Student: One arginine on this target sits between both antibody chains, hydrogen-bonded to the heavy chain's backbone and resting against a light-chain tyrosine. The target is an ArnR1-like winged helix-turn-helix domain-containing protein from a Candidatus Verstraetearchaeota archaeon.

Target: MLEVRNKHRGDSQKMSEEKLSETELAILDALRKGMTSRGDISKHVMKIVAKSRQYGGSAALRGFAIVFGDSLESLVKKGILEKKGGIFGEKYSLTDKGKEIVARYEEELNKLKAD

Starting Fv: VH: QVQLPESGPRLVKPSETLSLTCSVSGELKSYEVLLITWIRQHPGKGLEWIGNILEFGNTNYSPSLKTRLTISIDTSKNQFYLRLNSATAADTAVYYCARMLFNFATSRGIDRGLDVWGQGTTVTVSS VL: DIVMTQSPLSLPVTPGEPASISCRSSQSVEDSNGINYLDWYLQKPGQSPQLLIYLASKRASGVPDRFSGSGSGTYFTLKISRVEAEDVGVYYCMQSVDDSNTFGQGTKVEIK

Modelled complex:
């Protein structure tokens, strides 16, 4: 699991031109729903990803946290999100480019929630 | 300060369901994810992992108990539940809940093991 | 399941002297990033277990520096540099690398 998640840094370079990962789509879904803090976004993303998986071991959860962090950073580097740091943690928002991408991926984003 | 008191009936008859509650108190930050683990200890024996549950409801069960075991959560009460069906004398033990906390506020999520344990509750399965 | 095997199972000690406990796993508890998901717990007489060491080598809050952990992969050691009377109890290693976590059998440390 972790090896596949680490490959997302290389995939994120390609993804700016091709396709967003499940984790990146889940991040965008959180942001289009008004979540801005890293904590709120991560809880939302975990709910989406964890519905299809069991998480009992620390390695699996640690692997998620690494991929999540790398996905956030990749989206910022691509100009899809902007990051505002502060003493009390980082906040994120969609850029104009990010809003266009959310609109483009609306069908995929709607499919993330089984409920 | 997080506390994890366990509660439930201390005497259970054979064939009945063993039911315990772990109540989680204290503040959790919005970027923290809680995993509750149930552990038991038979008289004079070592620790046995039973199973765990993420606050999102995902569970893992010990293979030896899996067919009788249900671990669940009530998020509105911050309570976690253990149900073990068809109890036998072999289920007599001290039952603990313990937490593992994941912090996702940084790019490197971190856990610190089972850092808070309840006081334990003794369950006796006997006629 | 990953089997955790501790040695010794019983360890009589003299206060002031060092002690060492080993834990061996049937499979690696190391992830692809080199992190070892191996904890050490102490259960003092009549008490709940308490965390001593997490991630193989990190001391939990409030744990004296006479406790140290080391190892990687499938073999781990807990060392107490100078045993004190309050260190008596049963020591457990635990792996949390996979979905089904497991404890070692325990090592009972007691004063000679």
């Amino acid at each position: 699991m972790l090896e596949v998640r680490n490959k997302h840094r290389g995939d994120s370079q390609k993804m700016s031109e091709e396709k967003l990962s499940e984790t990146e789509l889940a991040i965008l879904d959180a942001l289009r729903k008004g979540m801005t803090s890293r904590g709120d976004i991560s809880k939302h993303v975990m709910k989406i990803v964890a519905k299809s998986r069991q998480y009992g071991g620390s390695a699996a959860l640690r692997g998620f946290a690494i991929v999540f962090g790398d996905s956030l950073e990749s989206l910022v580097k691509k100009g899809i999100l902007e990051k505002k740091g502060g003493i009390f943690g980082e906040k994120y928002s969609l850029t104009d480019k990010g809003k266009e991408i959310v609109a483009r991926y609306e069908e995929e984003l709607n499919k993330l929630k089984a409920d | 300060q997080v506390q994890l008191p366990e509660s439930g009936p201390r005497l259970v008859k054979p064939s009945e369901t063993l039911s315990l509650t772990c109540s989680v108190s204290g503040e959790l930050k919005s970027y923290e994810v809680l995993l509750i683990t149930w552990i038991r200890q038979h008289p004079g024996k070592g620790l046995e992992w039973i199973g765990n549950i993420l606050e999102f409801g995902n569970t893992n069960y010990s293979p030896s108990l899996k067919t009788r075991l249900t671990i669940s959560i009530d998020t509105s009460k911050n309570q976690f539940y253990l149900r073990l069906n068809s109890a036998t004398a072999a289920d007599t033990a001290v039952y603990y809940c313990a937490r593992m906390l994941f912090n996702f506020a940084t790019s490197r999520g971190i856990d610190r093991g089972l850092d808070v344990w309840g006081q334990g509750t003794t369950v006796t399965v006997s006629s | 399941d990953i089997v955790m095997t501790q040695s010794p199972l019983s360890l009589p000690v003299t206060p002031g002297e060092p002690a060492s406990i080993s834990c061996r796993s049937s499979q690696s508890v190391e992830d692809s990033n080199g992190i070892n998901y191996l904890d050490w717990y102490l259960q003092k007489p009549g008490q709940s277990p308490q965390l001593l060491i997490y991630l193989a080598s990190k001391r939990a809050s409030g744990v004296p520096d006479r406790f140290s952990g080391s190892g990687s992969g499938t073999y781990f050691t807990l060392k107490i540099s100078r045993v004190e009377a309050e260190d008596v109890g049963v020591y457990y290693c635990m792996q949390s690398v996979d979905d089904s976590n497991t404890f070692g059998q325990g090592t009972k440390v007691e004063i000679k």

Tutor: The structures and binding changes we discuss are computed predictions, not observations. H: and L: mark the antibody's heavy and light chains, unprefixed residues are the target's, and numbering is sequential along each chain. Your arginine is Arg62.

Student: Take aspartate in place of H:Asn58, tyrosine in place of H:Phe104 and histidine in place of H:Ser107. The asparagine hydrogen-bonds to the Ala50 and Arg53 backbones, the phenylalanine covers Ser42, Met46, Phe64 and Ala65, and the serine grazes Arg38.

Tutor: Predicted affinity falls. Tyrosine keeps those contacts and histidine reaches Glu73, but aspartate loses both bonds, perhaps because its side chain cannot donate any.

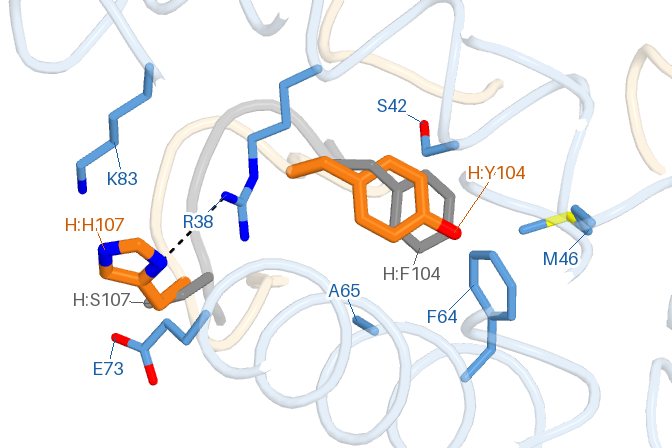
Tyrosine in place of H:Phe104 and histidine in place of H:Ser107 near Arg38, Phe64 and Glu73, with old side chains gray, new ones orange and target residues blue. These views use one predicted model apiece and draw its polar contacts as dashes; some don't hold up in repeat predictions, and the text doesn't count them.

Student: What about serine in place of H:Asn58 and proline in place of H:Ser107 instead?

Tutor: Predicted affinity rises, making this the parent sequence. Serine keeps the Arg53 backbone bond, while H:Asp111 gains a salt bridge to Arg62. Proline hardly meets the target but may stiffen CDR-H3.

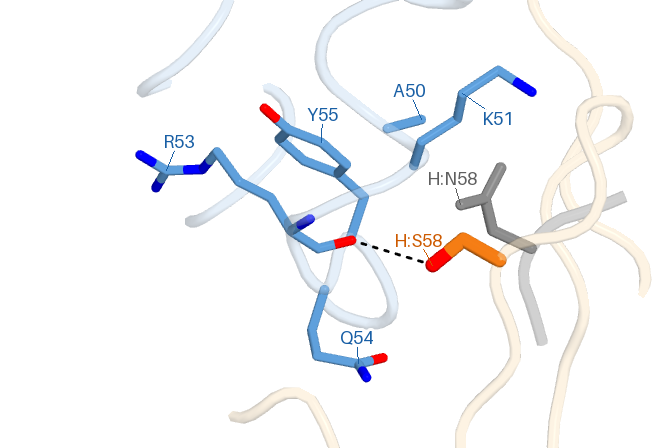
Serine in place of H:Asn58, near Ala50, Arg53 and Tyr55.

Student: Consider isoleucine in place of both H:Val33 and H:Phe102, with alanine in place of L:Asn101. The valine touches Lys43, the phenylalanine spans Leu61, Arg62 and Ala65, and the asparagine bonds to Gly56's backbone.

Tutor: This mutant is less likely to bind, by the model. H:Ile33 adds Met46, but H:Ile102 retains only Leu61 and alanine loses the bond, which plausibly outweighs that gain.

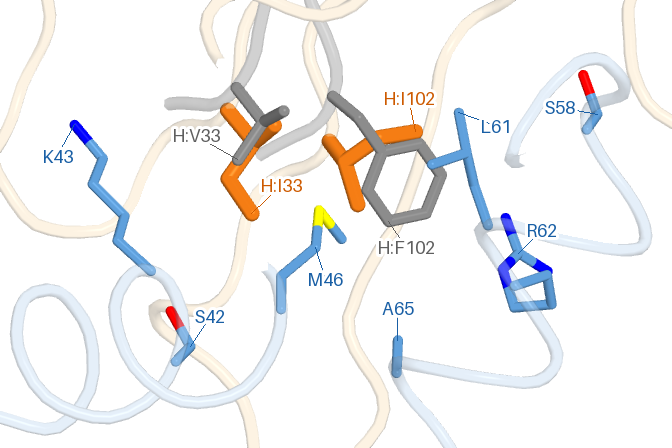
Isoleucine in place of H:Phe102 and H:Val33, near Lys43, Met46 and Leu61.

Student: And tyrosine in place of L:Asn33, which brushes Ile66, with threonine in place of L:Ser96, which hydrogen-bonds to Ser58?

Tutor: Predicted affinity is higher, and both mutations join the parent sequence. Threonine preserves the Ser58 bonds, while tyrosine lies against Ile66, probably burying more nonpolar surface.

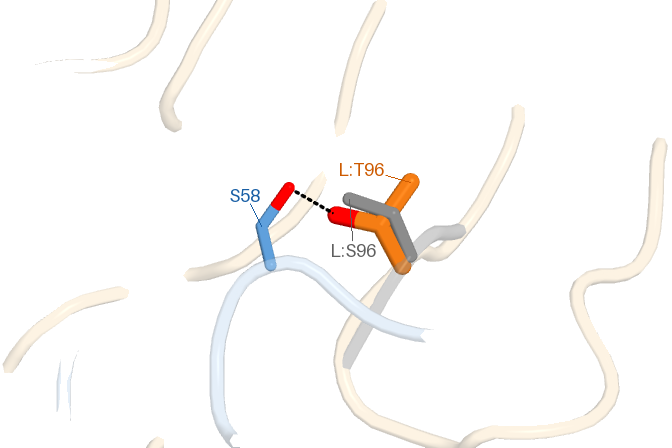
Threonine in place of L:Ser96, beside Ser58.

Student: Suppose we have threonine in place of H:Asn60, glutamine in place of H:Arg108 and valine in place of L:Tyr37. The asparagine contacts Gly56, the arginine skims Arg62, Ala65 and Ile66, and the tyrosine covers Ser58 and Ala59 while bonding to Arg62.

Tutor: Predicted affinity is lower. Threonine bonds to Gly56's backbone, glutamine makes no lasting contact, and valine only rests on Arg62. Losing tyrosine's reach and hydroxyl may matter.

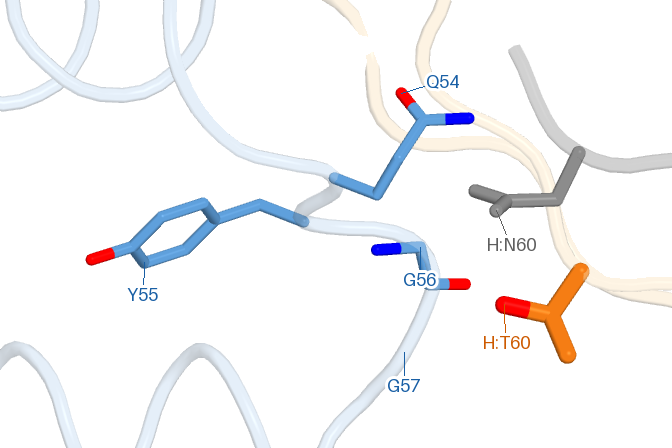
Threonine in place of H:Asn60, near Tyr55 and Gly56.

Student: How about proline in place of H:Ile110, which lacks a stable contact, and asparagine in place of L:Ile35, which leans on Arg62?

Tutor: Predicted affinity falls sharply. Neither new residue engages the target, and H:Phe102 and H:Gly109 release Arg62. Rearrangement there may contribute, though the contacts don't explain so large a drop.

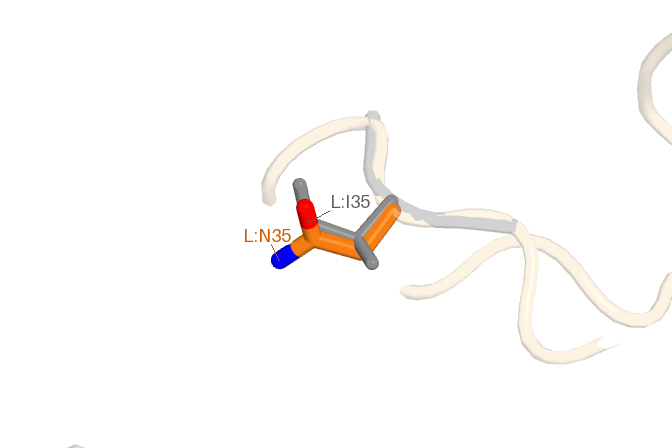
Asparagine in place of L:Ile35, with the old binder overlaid on the new pose.

Student: What of tryptophan in place of H:Leu35, which grazes Tyr55, and glutamate in place of H:Phe102, which covers Leu61 and Arg62?

Tutor: By the model, it is far less likely to bind. Tryptophan meets Gly56 and Leu61, and glutamate keeps only Leu61. A charge against leucine is probably costly, and tryptophan may crowd the loop.

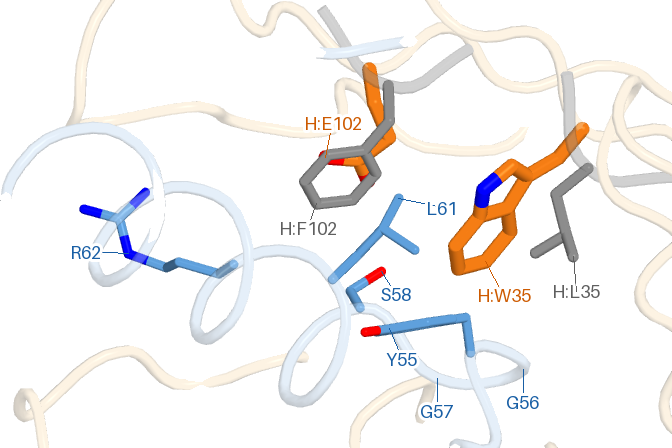
Glutamate in place of H:Phe102 and tryptophan in place of H:Leu35, near Gly56, Leu61 and Arg62.

Student: Now glutamine in place of H:Phe104, glutamate in place of H:Ala105 and leucine in place of H:Pro107. The phenylalanine occupies the Met46 and Phe64 patch, and the others brush Arg38.

Tutor: Predicted affinity is about the same, so the parent sequence stays. Glutamine bonds to Ser42 and Arg38, glutamate adds little, and leucine reaches Gly69 and Glu73. These gains may offset the lost aromatic packing.

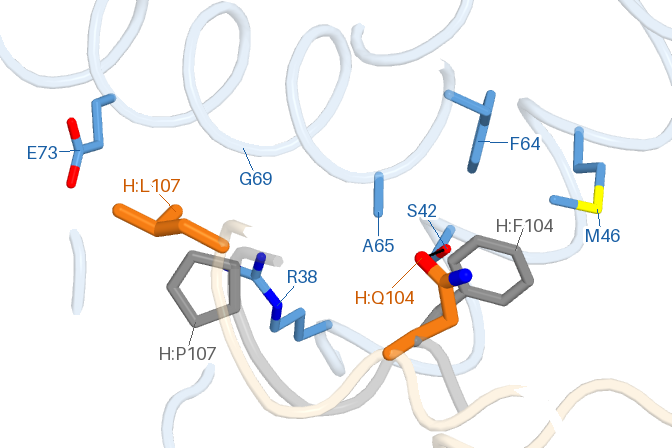
Glutamine in place of H:Phe104 and leucine in place of H:Pro107, near Arg38, Ser42 and Glu73.

Student: Then tryptophan in place of H:Ser30, which skims Gly39, Asp40 and Lys43, and tyrosine in place of H:Phe56, which lies across Lys43, Met46 and Lys47?

Tutor: Predicted affinity falls. Tryptophan finds Arg38, but tyrosine loses Lys47 and H:Glu55 loses its Lys43 salt bridge, suggesting a poorer fit along that helix.

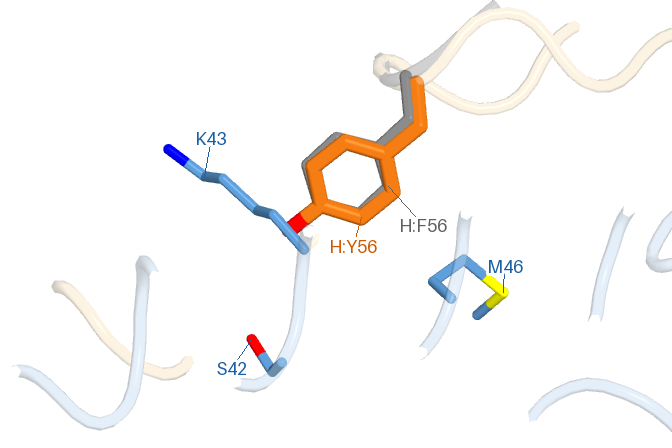
Tyrosine in place of H:Phe56 near Lys43 and Met46, with the old binder overlaid on the new pose.

Student: Take histidine in place of H:Ser30, asparagine in place of H:Glu32 and tyrosine in place of H:Asn52. The glutamate's backbone bonds to Lys43, and H:Asn52 bonds to Gly56's backbone.

Tutor: Predicted affinity is much lower. Histidine bonds to Asp40 and H:Asn32 keeps Lys43, but tyrosine shifts to Gly57 and Ser58. Its bulk may displace CDR-H3, which loses contacts with Ser58 and Arg62.

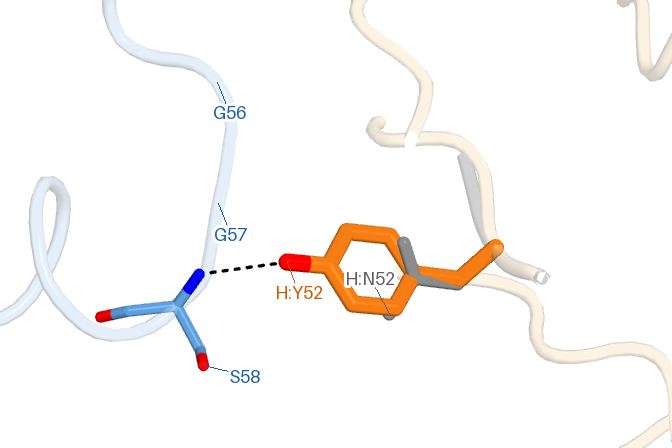
Tyrosine in place of H:Asn52 near Gly56, Gly57 and Ser58, with the old binder overlaid on the new pose.

Student: And phenylalanine in place of H:Tyr31, which sits on Gly39, with arginine in place of H:Asp111, which bonds to Ser58 and pairs with Arg62?

Tutor: The model makes this mutant less likely to bind. The Gly39 and Ser58 contacts survive, but the salt bridge goes and H:Arg108 approaches Arg62. The charge reversal is the likely cost.

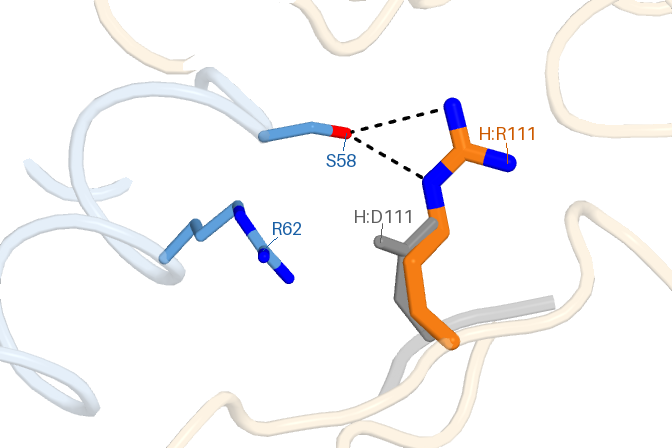
Arginine in place of H:Asp111, near Ser58 and Arg62.

Student: What if tyrosine in place of H:Phe56, on the Lys43 helix, comes with leucine in place of H:Ile110, which holds nothing steadily?

Tutor: Predicted affinity is lower. Tyrosine keeps the packing and leucine stays unengaged. Elsewhere, H:Asn52 loses its Gly56 bond and H:Gly109 its Arg62 bond, so the effect may be indirect.

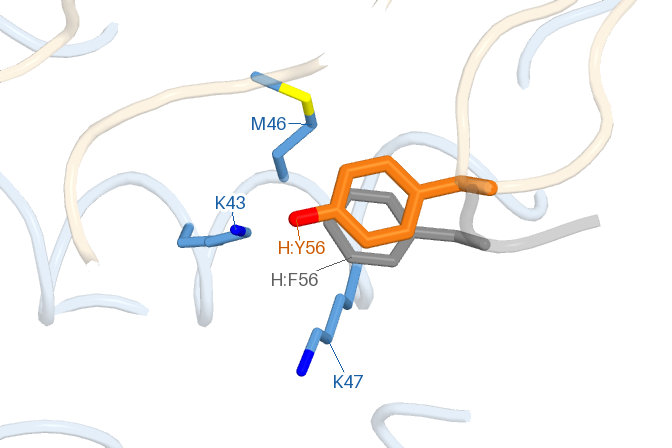
Tyrosine in place of H:Phe56, near Lys43, Met46 and Lys47.

Student: Consider asparagine in place of L:Ile35, which touches Arg62, and serine in place of L:Thr96, which bonds to Ser58.

Tutor: Here predicted affinity falls. Asparagine leaves Arg62, serine switches from Ser58 to Arg62, and H:Asp111 also releases Ser58. Looser anchoring of that helix could be responsible.

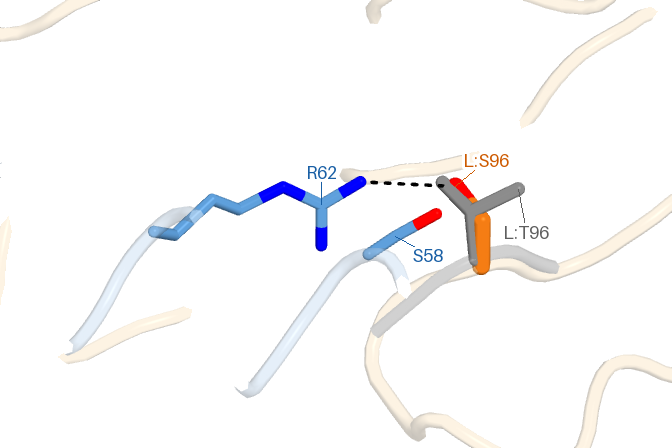
Serine in place of L:Thr96 near Ser58 and Arg62, with the old binder overlaid on the new pose.

Student: How about isoleucine in place of H:Lys29, arginine in place of H:Met100 and proline in place of H:Ile110? The lysine grazes Lys43, the methionine brushes Ser58 and Leu61, and H:Ile110 lacks a lasting partner.

Tutor: Predicted affinity rises, and this becomes the parent sequence. Proline now lies against Arg62 and Ala65, while H:Leu35 and H:Leu54 close on Leu61. H:Ile29 makes no stable contact but removes a positive charge near Lys43. These changes may outweigh H:Arg100 sitting near the like-charged Arg62.

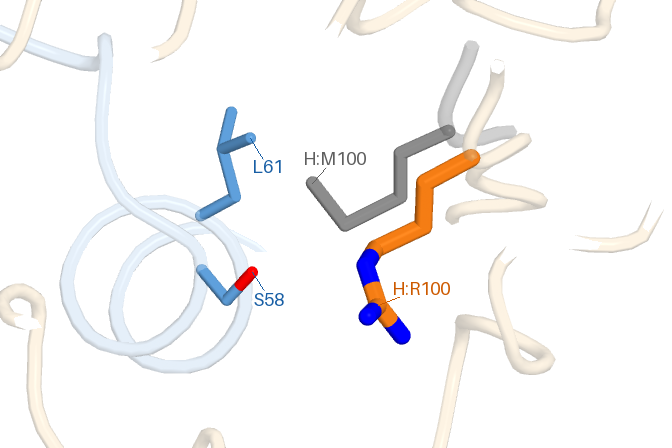
Arginine in place of H:Met100, near Ser58 and Leu61.

Student: And glutamine in place of H:Glu55, the salt-bridge partner of Lys43, with asparagine in place of L:Ile35, now without a steady contact?

Tutor: Predicted affinity is essentially unchanged, and the parent sequence stays. Glutamine only skims Lys43 and asparagine remains unengaged, suggesting that this salt bridge contributes little.

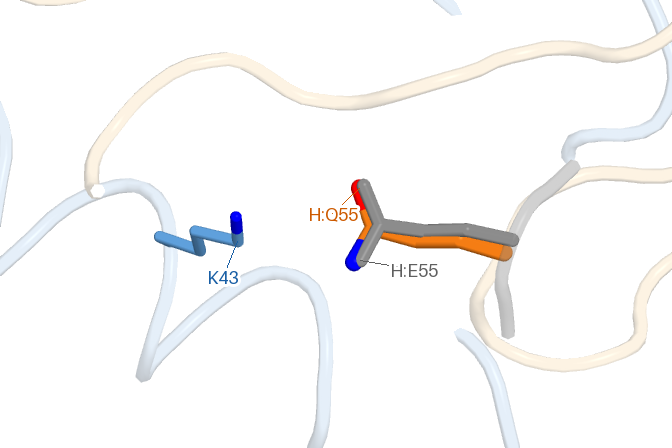
Glutamine in place of H:Glu55, beside Lys43.

Student: What about tryptophan in place of H:Ile36 and glycine in place of H:Arg112? Neither old residue consistently touches the target.

Tutor: Predicted affinity falls steeply. The new residues don't engage it either, yet H:Ser58 loses Tyr55 and H:Phe104 loses Leu61. Added bulk or flexibility may disturb the antibody's own structure.

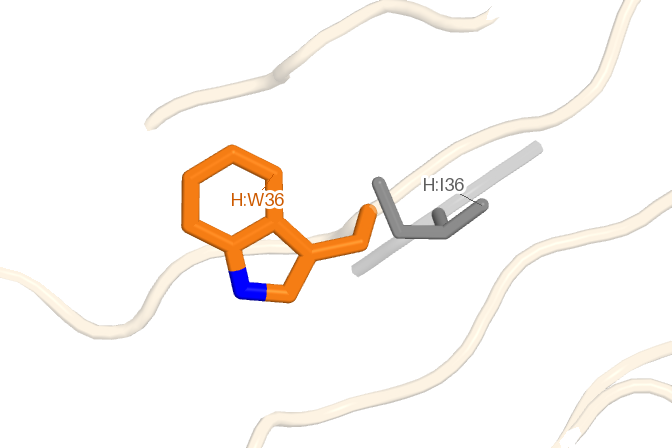
Tryptophan in place of H:Ile36.

Student: Which design comes out best?

Tutor: The one carrying H:Ile29, H:Ser58, H:Arg100, H:Pro107, H:Pro110, L:Tyr33 and L:Thr96. Its predicted affinity is far higher than the starting design's, and its interface is confidently modelled.

Final Fv: VH: QVQLPESGPRLVKPSETLSLTCSVSGELISYEVLLITWIRQHPGKGLEWIGNILEFGSTNYSPSLKTRLTISIDTSKNQFYLRLNSATAADTAVYYCARRLFNFATPRGPDRGLDVWGQGTTVTVSS VL: DIVMTQSPLSLPVTPGEPASISCRSSQSVEDSYGINYLDWYLQKPGQSPQLLIYLASKRASGVPDRFSGSGSGTYFTLKISRVEAEDVGVYYCMQTVDDSNTFGQGTKVEIK

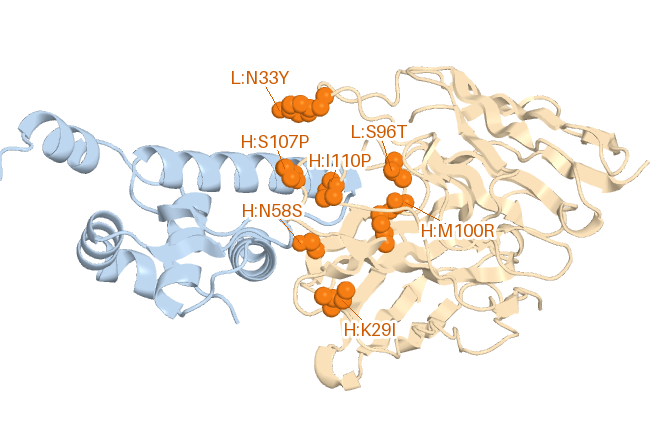
The final complex, with the target pale blue, the binder pale orange and side chains that differ from the start as orange spheres.

Student: So what does this target want from a binder?

Tutor: The predictions favor nonpolar cover on its helices: H:Phe56 over Lys43, Met46 and Lys47, H:Phe102 and neighboring leucines around Leu61, and L:Tyr33 on Ile66. Along the loop from Arg53 to Gly57, they favor compact polar residues such as H:Asn52 and H:Ser58, which can bond to its backbone. Around Arg62, they favor the acidic H:Asp111, with packing from L:Tyr37 and H:Pro110, although that proline's outcome varies with the accompanying mutations. Glutamine appears tolerated at H:55 and H:104.

The mutations come in groups, so individual roles remain inferences. Still, the predictions argue against charge at H:102, a positive residue at H:111, tyrosine at H:56, bulky rings against the glycine-rich loop, and drastic size changes in residues that may support the antibody's loops.